Interviewer: What surface does this minibinder cover on its target, the probable endolytic peptidoglycan transglycosylase RlpA?

The target sequence is: MRLALGGSPVSSCDSGHLVSLEAVHPYEVSLARASWYGGRWNGRLTANGEIYDEMSLTAAHRTLPFGSVVRVTNLLSGKQVVVRINNRGPYIAGREIDLSRAAAEAIGLIRSGVGDVAIEVMKSCR

The starting binder is: MTERERKILELGKRLLEERGIKYEILGLEFAENPEGNPNYALFALDENREESIQVLFLFKDGKVKVAILSENIVEEFEITEEELEAVV

This is the structural model for those sequences.
Amino acid sequence: MRLALGGSPVSSCDSGHLVSLEAVHPYEVSLARASWYGGRWNGRLTANGEIYDEMSLTAAHRTLPFGSVVRVTNLLSGKQVVVRINNRGPYIAGREIDLSRAAAEAIGLIRSGVGDVAIEVMKSCR
Amino acid sequence: MTERERKILELGKRLLEERGIKYEILGLEFAENPEGNPNYALFALDENREESIQVLFLFKDGKVKVAILSENIVEEFEITEEELEAVV
């Protein structure tokens, strides 16, 4: 997979060092299997020490830096959502990203539970 | 590995073993949450490699919030930093 960097008007990571004004123009799309995680996780810690809020647009990813912003496109519906990475996993083979409930709802993934998506990194907070 | 990281790894393993969970450790990650509080995440798989397990340690105000999270377990409790540092 290839990550493309470019410019956007304004972006912010929650690190105290890097309020980045860098524009991001994704030139490549990585293909992935997505799922979403349900309400029993709501109110629990995430791997970056936040509280999972199922109504926020967030996601879990094995390797993207916490605070990274990605656009996720459901390849079946064509719908897109922008999420911030605040958690880790899934570690089960064959899945690459777990969406919050709100993010999954936005791209029509709730009913199927899993689906093929395209992931575009809009901002990587490293 | 720092001494704190070693204690976190040891305590995390102990917590899983006490619950009868057989596991394979995948790694330990440090991060600061958006408020700047230290957070450590221990990642594991169950023995069948079918279930992801996280044991999370958030440090705030002399306390450590501990979470054990998987498909089958959702536990949270709190210990003091002193209790964590006492892990051998």
């Amino acid at each position: 997979m290839r990550l493309a960097l470019g410019g956007s008007p304004v972006s912010s990571c929650d690190s105290g060092h890097l309020v980045s004004l860098e524009a991001v123009h994704p030139y490549e799309v990585s293909l992935a299997r997505a799922s979403w995680y349900g309400g029993r996780w709501n109110g629990r810690l995430t791997a970056n020490g936040e509280i999972y809020d199922e109504m926020s647009l967030t996601a879990a990813h094995r390797t993207l830096p916490f605070g990274s912003v990605v656009r996720v496109t459901n390849l079946l519906s064509g719908k897109q959502v922008v999420v911030r990475i605040n958690n880790r996993g899934p570690y089960i083979a064959g899945r690459e990203i777990d969406l919050s409930r709100a993010a999954a709802e936005a791209i029509g993934l709730i009913r199927s539970g899993v689906g093929d998506v395209a992931i575009e990194v809009m901002k990587s907070c490293r | 590995m720092t001494e704190r990281e070693r204690k976190i790894l040891e305590l995390g393993k102990r917590l899983l073993e006490e619950r009868g969970i057989k596991y394979e450790i995948l790694g330990l990650e440090f991060a600061e949450n958006p408020e700047g509080n230290p957070n450590y995440a221990l990642f594991a798989l169950d023995e069948n490699r079918e279930e992801s397990i996280q044991v999370l340690f958030l440090f705030k105000d002399g306390k450590v919030k501990v979470a054990i999270l998987s498909e089958n377990i959702v536990e949270e409790f709190e210990i003091t930093e002193e209790e964590l540092e006492a892990v051998v």

Designer: The binder lays its strands across the target's stretch from Arg40 to Glu50, and reaches loops carrying Phe66, Arg88 and Tyr91. The surface mixes exposed arginines with hydrophobic side chains such as Leu45 and Ala47. All structures and binding effects here are computed predictions, not measurements.

Interviewer: What does F43Q do, on the binder's second strand?

Designer: It is predicted to improve binding, and this variant becomes the parent, the design that new mutations build on. Phe43 lies against the target's Ala47, Arg88 and Tyr91, whereas Gln43 keeps only Tyr91. The binder's Leu45, Ser52 and Gln54 lose contacts too, so the contacts don't explain the gain.

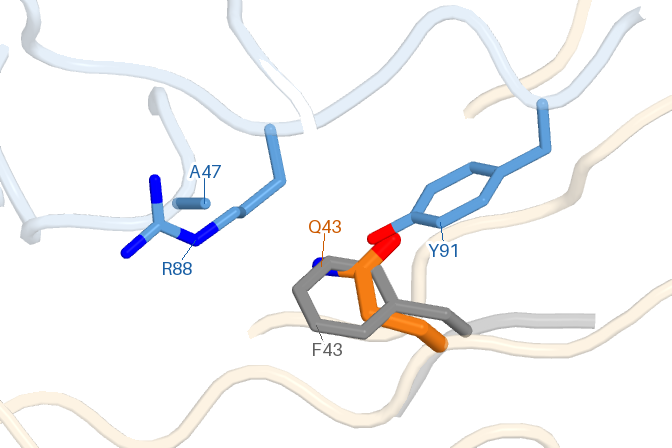
F43Q near the target's Ala47, Arg88 and Tyr91, with the old side chain gray, the new one orange and target residues blue. These views use one predicted model apiece and draw its polar contacts as dashes; some don't hold up in repeat predictions, and the text doesn't count them.

Interviewer: How about E29K+A31Y+L69V+E76D?

Designer: That ranks far worse than the parent, with no reliable bound arrangement. In the parent, Glu29 and Glu76 form salt bridges with the target's Arg88 and Arg44, Ala31 meets its Asn48 and Phe66, and Leu69 rests on Arg44. Charge reversal beside Arg88 is a plausible cause, but the mutations can't be separated.

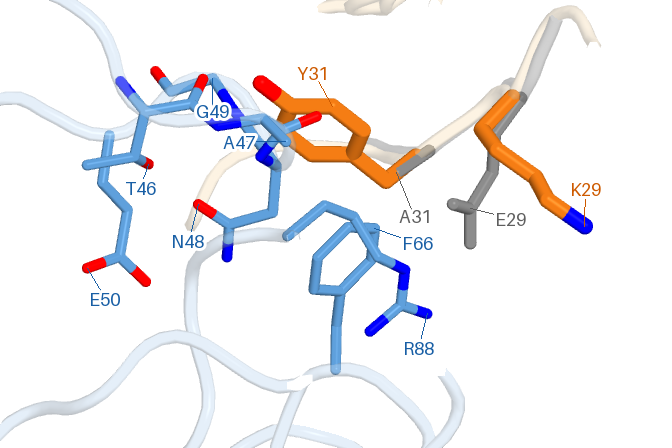
A31Y and E29K overlaid on the parent's pose, near the target's Asn48, Phe66 and Arg88.

Interviewer: And A41K alone?

Designer: It is predicted to diminish binding sharply. Ala41, on the second strand, sits against the target's Ala47, and with lysine the model finds no convincing fit. A long, charged side chain probably has no room there.

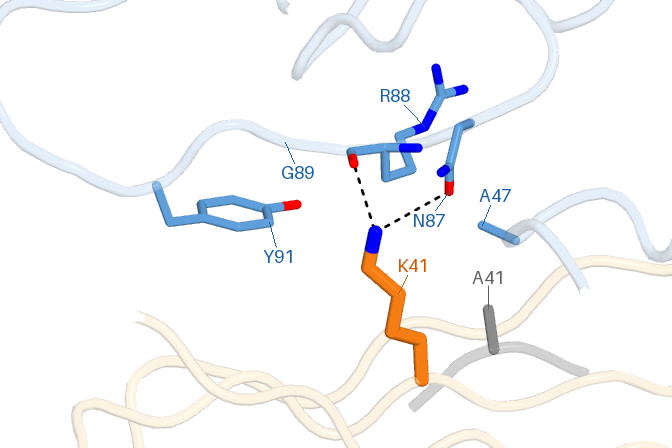
A41K beside the target's Ala47, Asn87, Arg88 and Tyr91.

Interviewer: What happens with I73H, in a binder loop?

Designer: It ranks about level, so the parent stays. Ile73 only grazes the target's Arg40 and histidine makes no lasting contact, suggesting that this position contributes little.

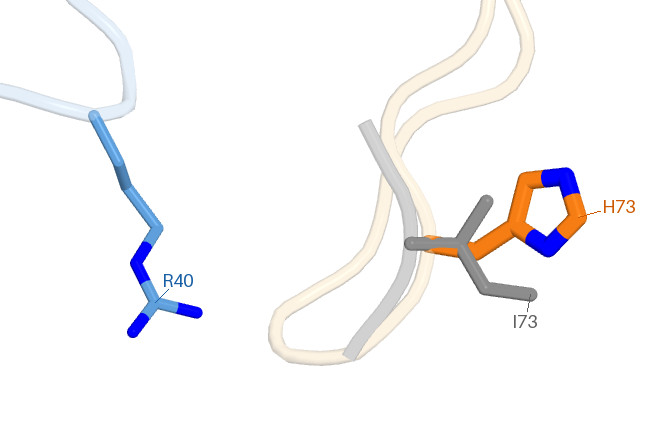
I73H near the target's Arg40.

Interviewer: What about E71L in the same loop?

Designer: This variant is expected to be a much weaker binder. Glu71 hydrogen-bonds through its backbone to the target's Arg40, while the leucine variant has no dependable placement. Leucine has the same backbone, so the loss may reflect the missing negative charge near the arginine or an altered loop shape.

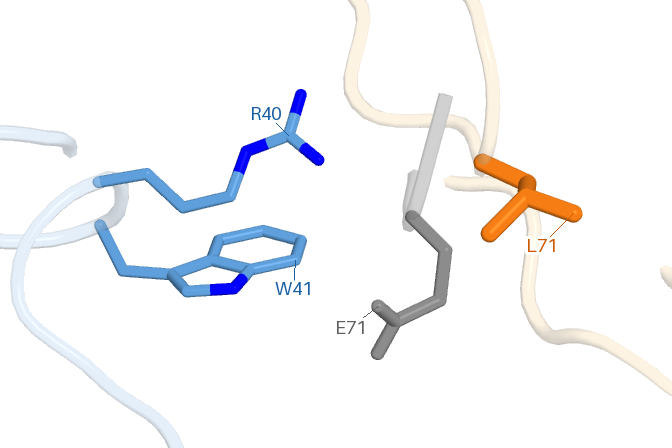
E71L overlaid on the parent's pose, by the target's Arg40 and Trp41.

Interviewer: And next door, S70W?

Designer: It scores far below the parent. Ser70 just brushes the target's Arg40 and Trp41, yet tryptophan leaves the complex uncertain. A lightly touching residue may still occupy a space too tight for a large ring.

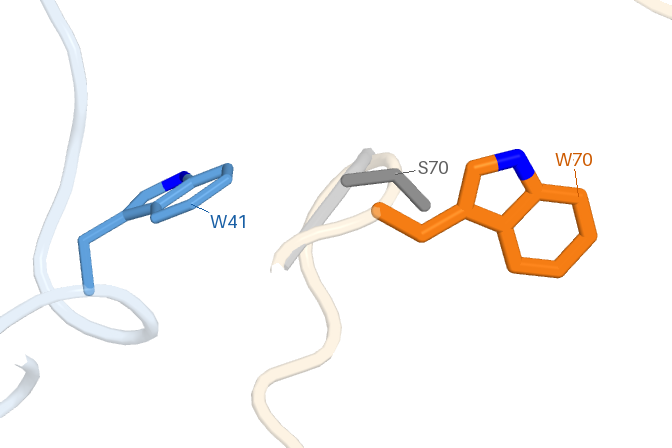
S70W overlaid on the parent's pose, next to the target's Trp41.

Interviewer: Back on the second strand, how does N39I fare?

Designer: N39I is predicted to boost binding and is carried forward. Ile39 gives up the asparagine's hydrogen bond to the backbone of the target's Ala47 but still covers its Asn48 and Gly49. Elsewhere, the binder's Ser52 regains a hydrogen bond to the Tyr91 backbone, while its Ala67 leaves the target's Leu45. Side chains branched at the beta carbon favor strands, so isoleucine may steady this one.

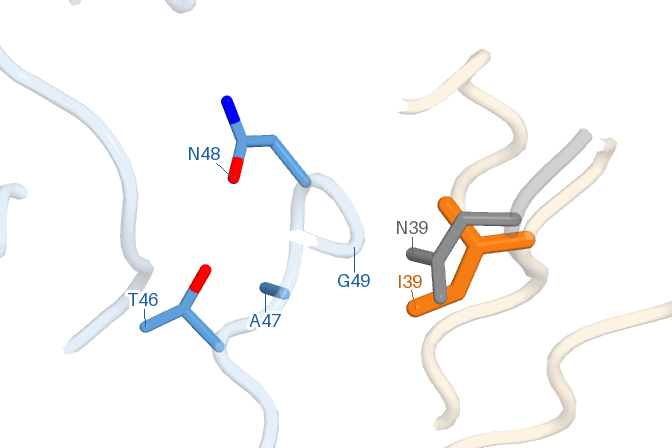
N39I against the target's Thr46, Ala47, Asn48 and Gly49.

Interviewer: What does L69F do on the fourth strand?

Designer: It ranks worse, and leucine stays. Leu69 contacts the target's Trp41 and Arg44. Phenylalanine keeps those and adds the target's Leu45, and the binder's Val74 now reaches Trp41. The extra contact doesn't account for the decline, though the rigid ring may fit less comfortably.

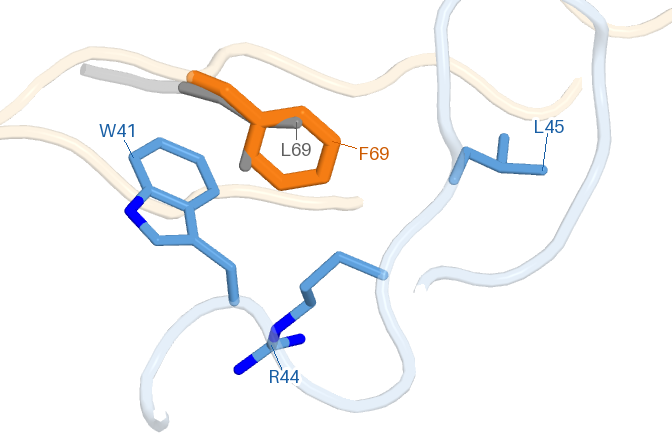
L69F among the target's Trp41, Arg44 and Leu45.

Interviewer: How does N33D+L56P+L69I+E71N compare?

Designer: It is predicted to impair binding severely, and no credible complex emerges. In the parent, Asn33 hydrogen-bonds to the backbone of the target's Gly49, Leu56 covers its Leu45, Thr46 and Ala47, Leu69 meets Trp41 and Arg44, and Glu71 pairs with Arg40. Proline could disrupt the third strand, but any of these mutations might contribute.

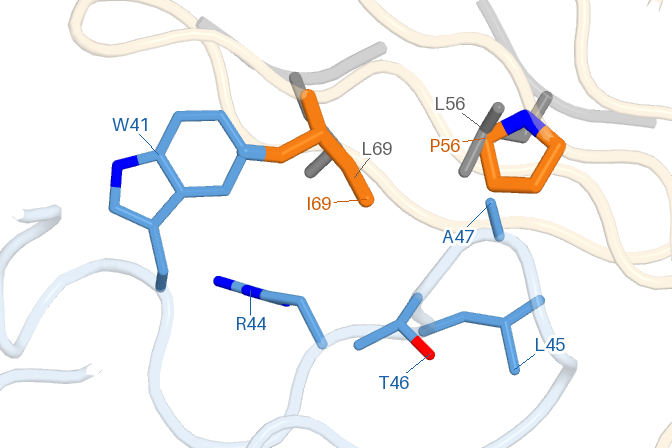
L69I and L56P near the target's Trp41, Arg44, Leu45, Thr46 and Ala47.

Interviewer: And E35Q+N48D+N72S+V74I?

Designer: This variant scores above the parent and replaces it. Binder loop positions 35 and 48 make no persistent target contact before or after, and Ser72 loses the asparagine's faint touch on Arg40. On the fifth strand, Ile74 lies against the target's Arg40 and Arg44, as valine does. Its extra carbon might fit their aliphatic stems better, but no single mutation can take the credit.

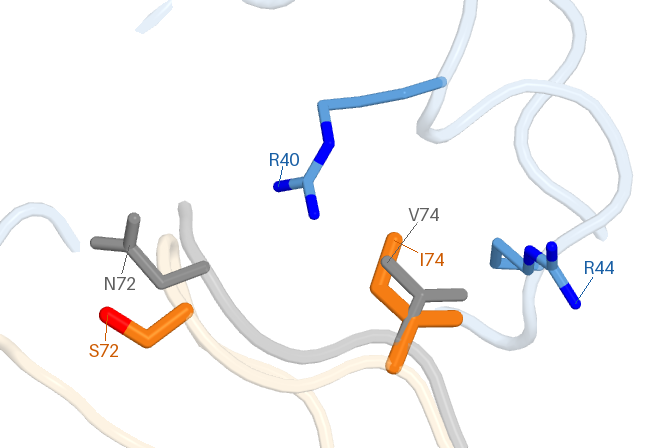
V74I and N72S near the target's Arg40 and Arg44.

Interviewer: What about L58F, on the third strand?

Designer: A far weaker binder is expected. Leu58 nestles against the target's Leu45, and with phenylalanine the binder has no well-defined position. Both are hydrophobic, so size or shape is the likely problem.

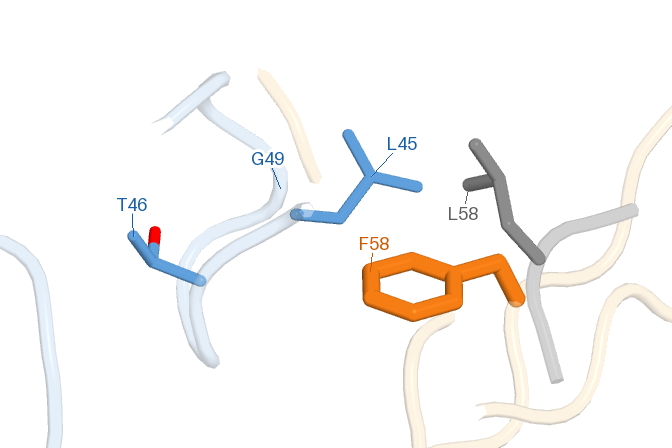
L58F by the target's Leu45, Thr46 and Gly49.

Interviewer: What does E71D do?

Designer: Predicted binding is essentially unchanged, and the parent keeps glutamate. Asp71 retains the backbone hydrogen bond to the target's Arg40. Set beside the leucine result, this suggests that an acidic side chain suits the position and its length matters less.

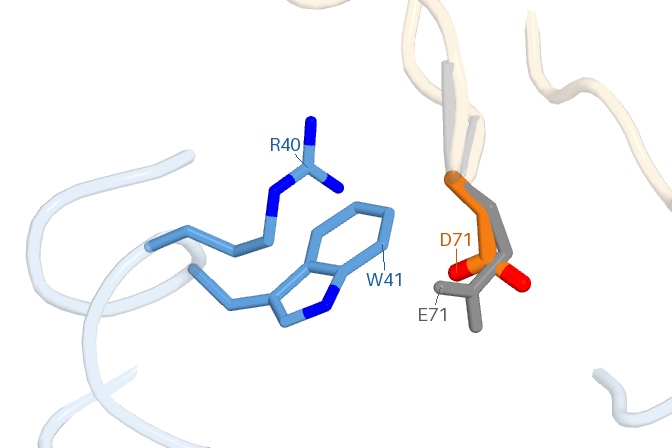
E71D beside the target's Arg40 and Trp41.

Interviewer: And I39T?

Designer: It scores about the same, so isoleucine remains. Thr39 keeps the target's Asn48 and Gly49 but loses the Ala47 contact that Ile39 has in this parent. The binder's Ala31 picks up the target's Asn48, while Ser52 and Gln54 lose hydrogen bonds. Threonine is also beta-branched, so shape may count for more here than hydrophobicity.

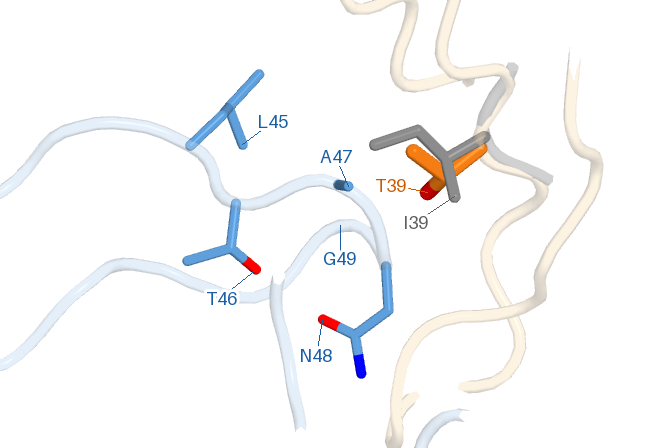
I39T along the target's stretch from Leu45 to Gly49.

Interviewer: What comes of E29Y+E32L+N33D+I74L?

Designer: It ranks far below the parent, without a trustworthy bound structure. Tyrosine removes the charge that Glu29 pairs with the target's Arg88, and aspartate lacks the amide with which Asn33 can donate a hydrogen bond to Gly49. Glu32 only skims the target's Asn48, while Ile74 rests on Arg40 and Arg44. Which change matters most is unresolved.

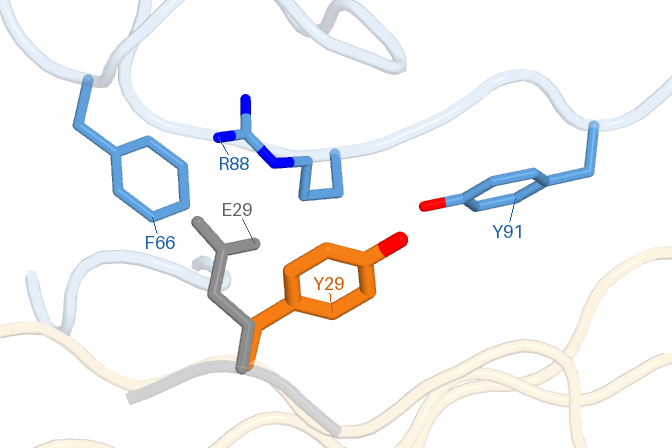
E29Y overlaid on the parent's pose, near the target's Phe66, Arg88 and Tyr91.

Interviewer: How does Q54E fare on the third strand?

Designer: It is predicted to diminish binding greatly. Gln54 hydrogen-bonds to the target's Asn87, whereas Glu54 instead touches and hydrogen-bonds to Tyr91. Glutamate is similar in size but cannot donate a side-chain hydrogen bond, and partly burying its charge may be costly even with Arg88 nearby.

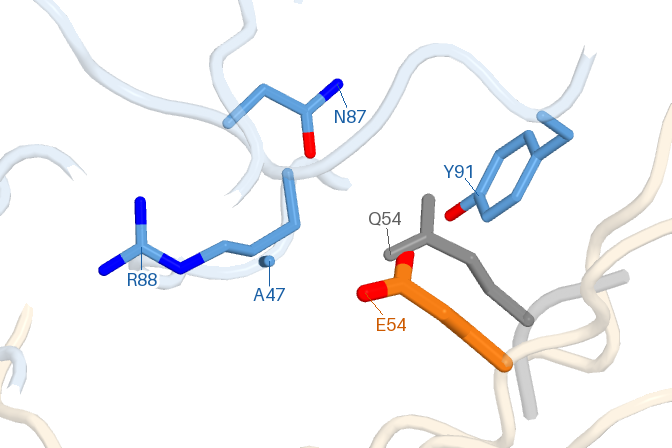
Q54E among the target's Ala47, Asn87, Arg88 and Tyr91.

Interviewer: And E29R+A41F+E50K+E76P?

Designer: That scores far below the parent, and its placement is unreliable. It removes the acids that pair with the target's Arg88 and Arg44, puts a ring where Ala41 meets the target's Ala47, and introduces proline into a strand. The binder's Glu50 makes only glancing contact with the target's Ile92. There are several plausible causes, none isolated.

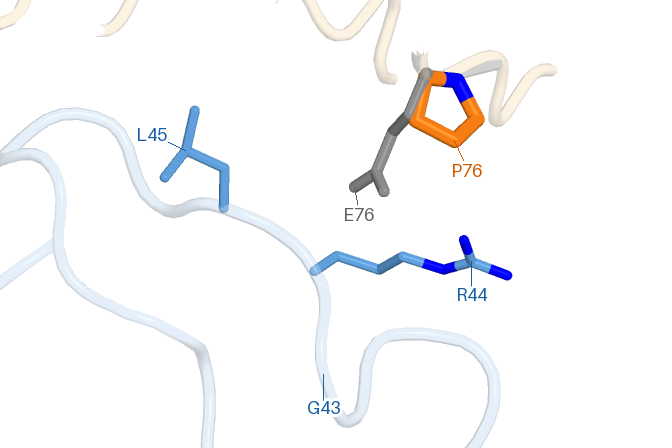
E76P overlaid on the parent's pose, by the target's Gly43, Arg44 and Leu45.

Interviewer: Which design comes out best overall?

Designer: The one carrying E35Q+N39I+F43Q+N48D+N72S+V74I. It ranks far better than the start and has a confidently modeled interface.

Its sequence is: MTERERKILELGKRLLEERGIKYEILGLEFAENPQGNPIYALQALDEDREESIQVLFLFKDGKVKVAILSESIIEEFEITEEELEAVV

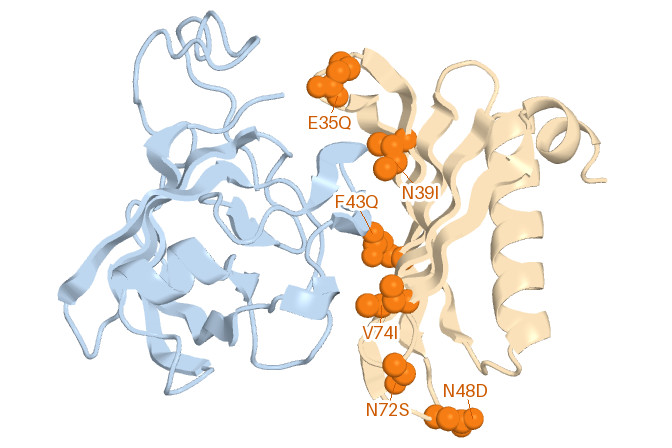
The final complex, with the target pale blue, the binder pale orange and side chains that differ from the start as orange spheres.

Interviewer: So what does this target want from a binder?

Designer: The predictions favor a closely fitting sheet. At its center, the binder has small Ala41 against the target's Ala47, and Leu56 and Leu58 over its Leu45. Binder position 39 does well with isoleucine or threonine, and glutamine is preferred to phenylalanine at 43 and to glutamate at 54. The binder's Asn33 and Ser52 hydrogen-bond to the target backbone at Gly49 and Tyr91.

Around the target's arginines, the models favor aliphatic Leu69 and Ile74, and an acid at binder position 71. Glu29 and Glu76 supply salt bridges, though the case for them and for Asn33 and Leu56 rests on contacts and combined mutations. The predictions argue against lysine at binder position 41, leucine at 71 and aromatic bulk at 58, 69 or 70, and more tentatively against proline in the strands or positive charge facing Arg88.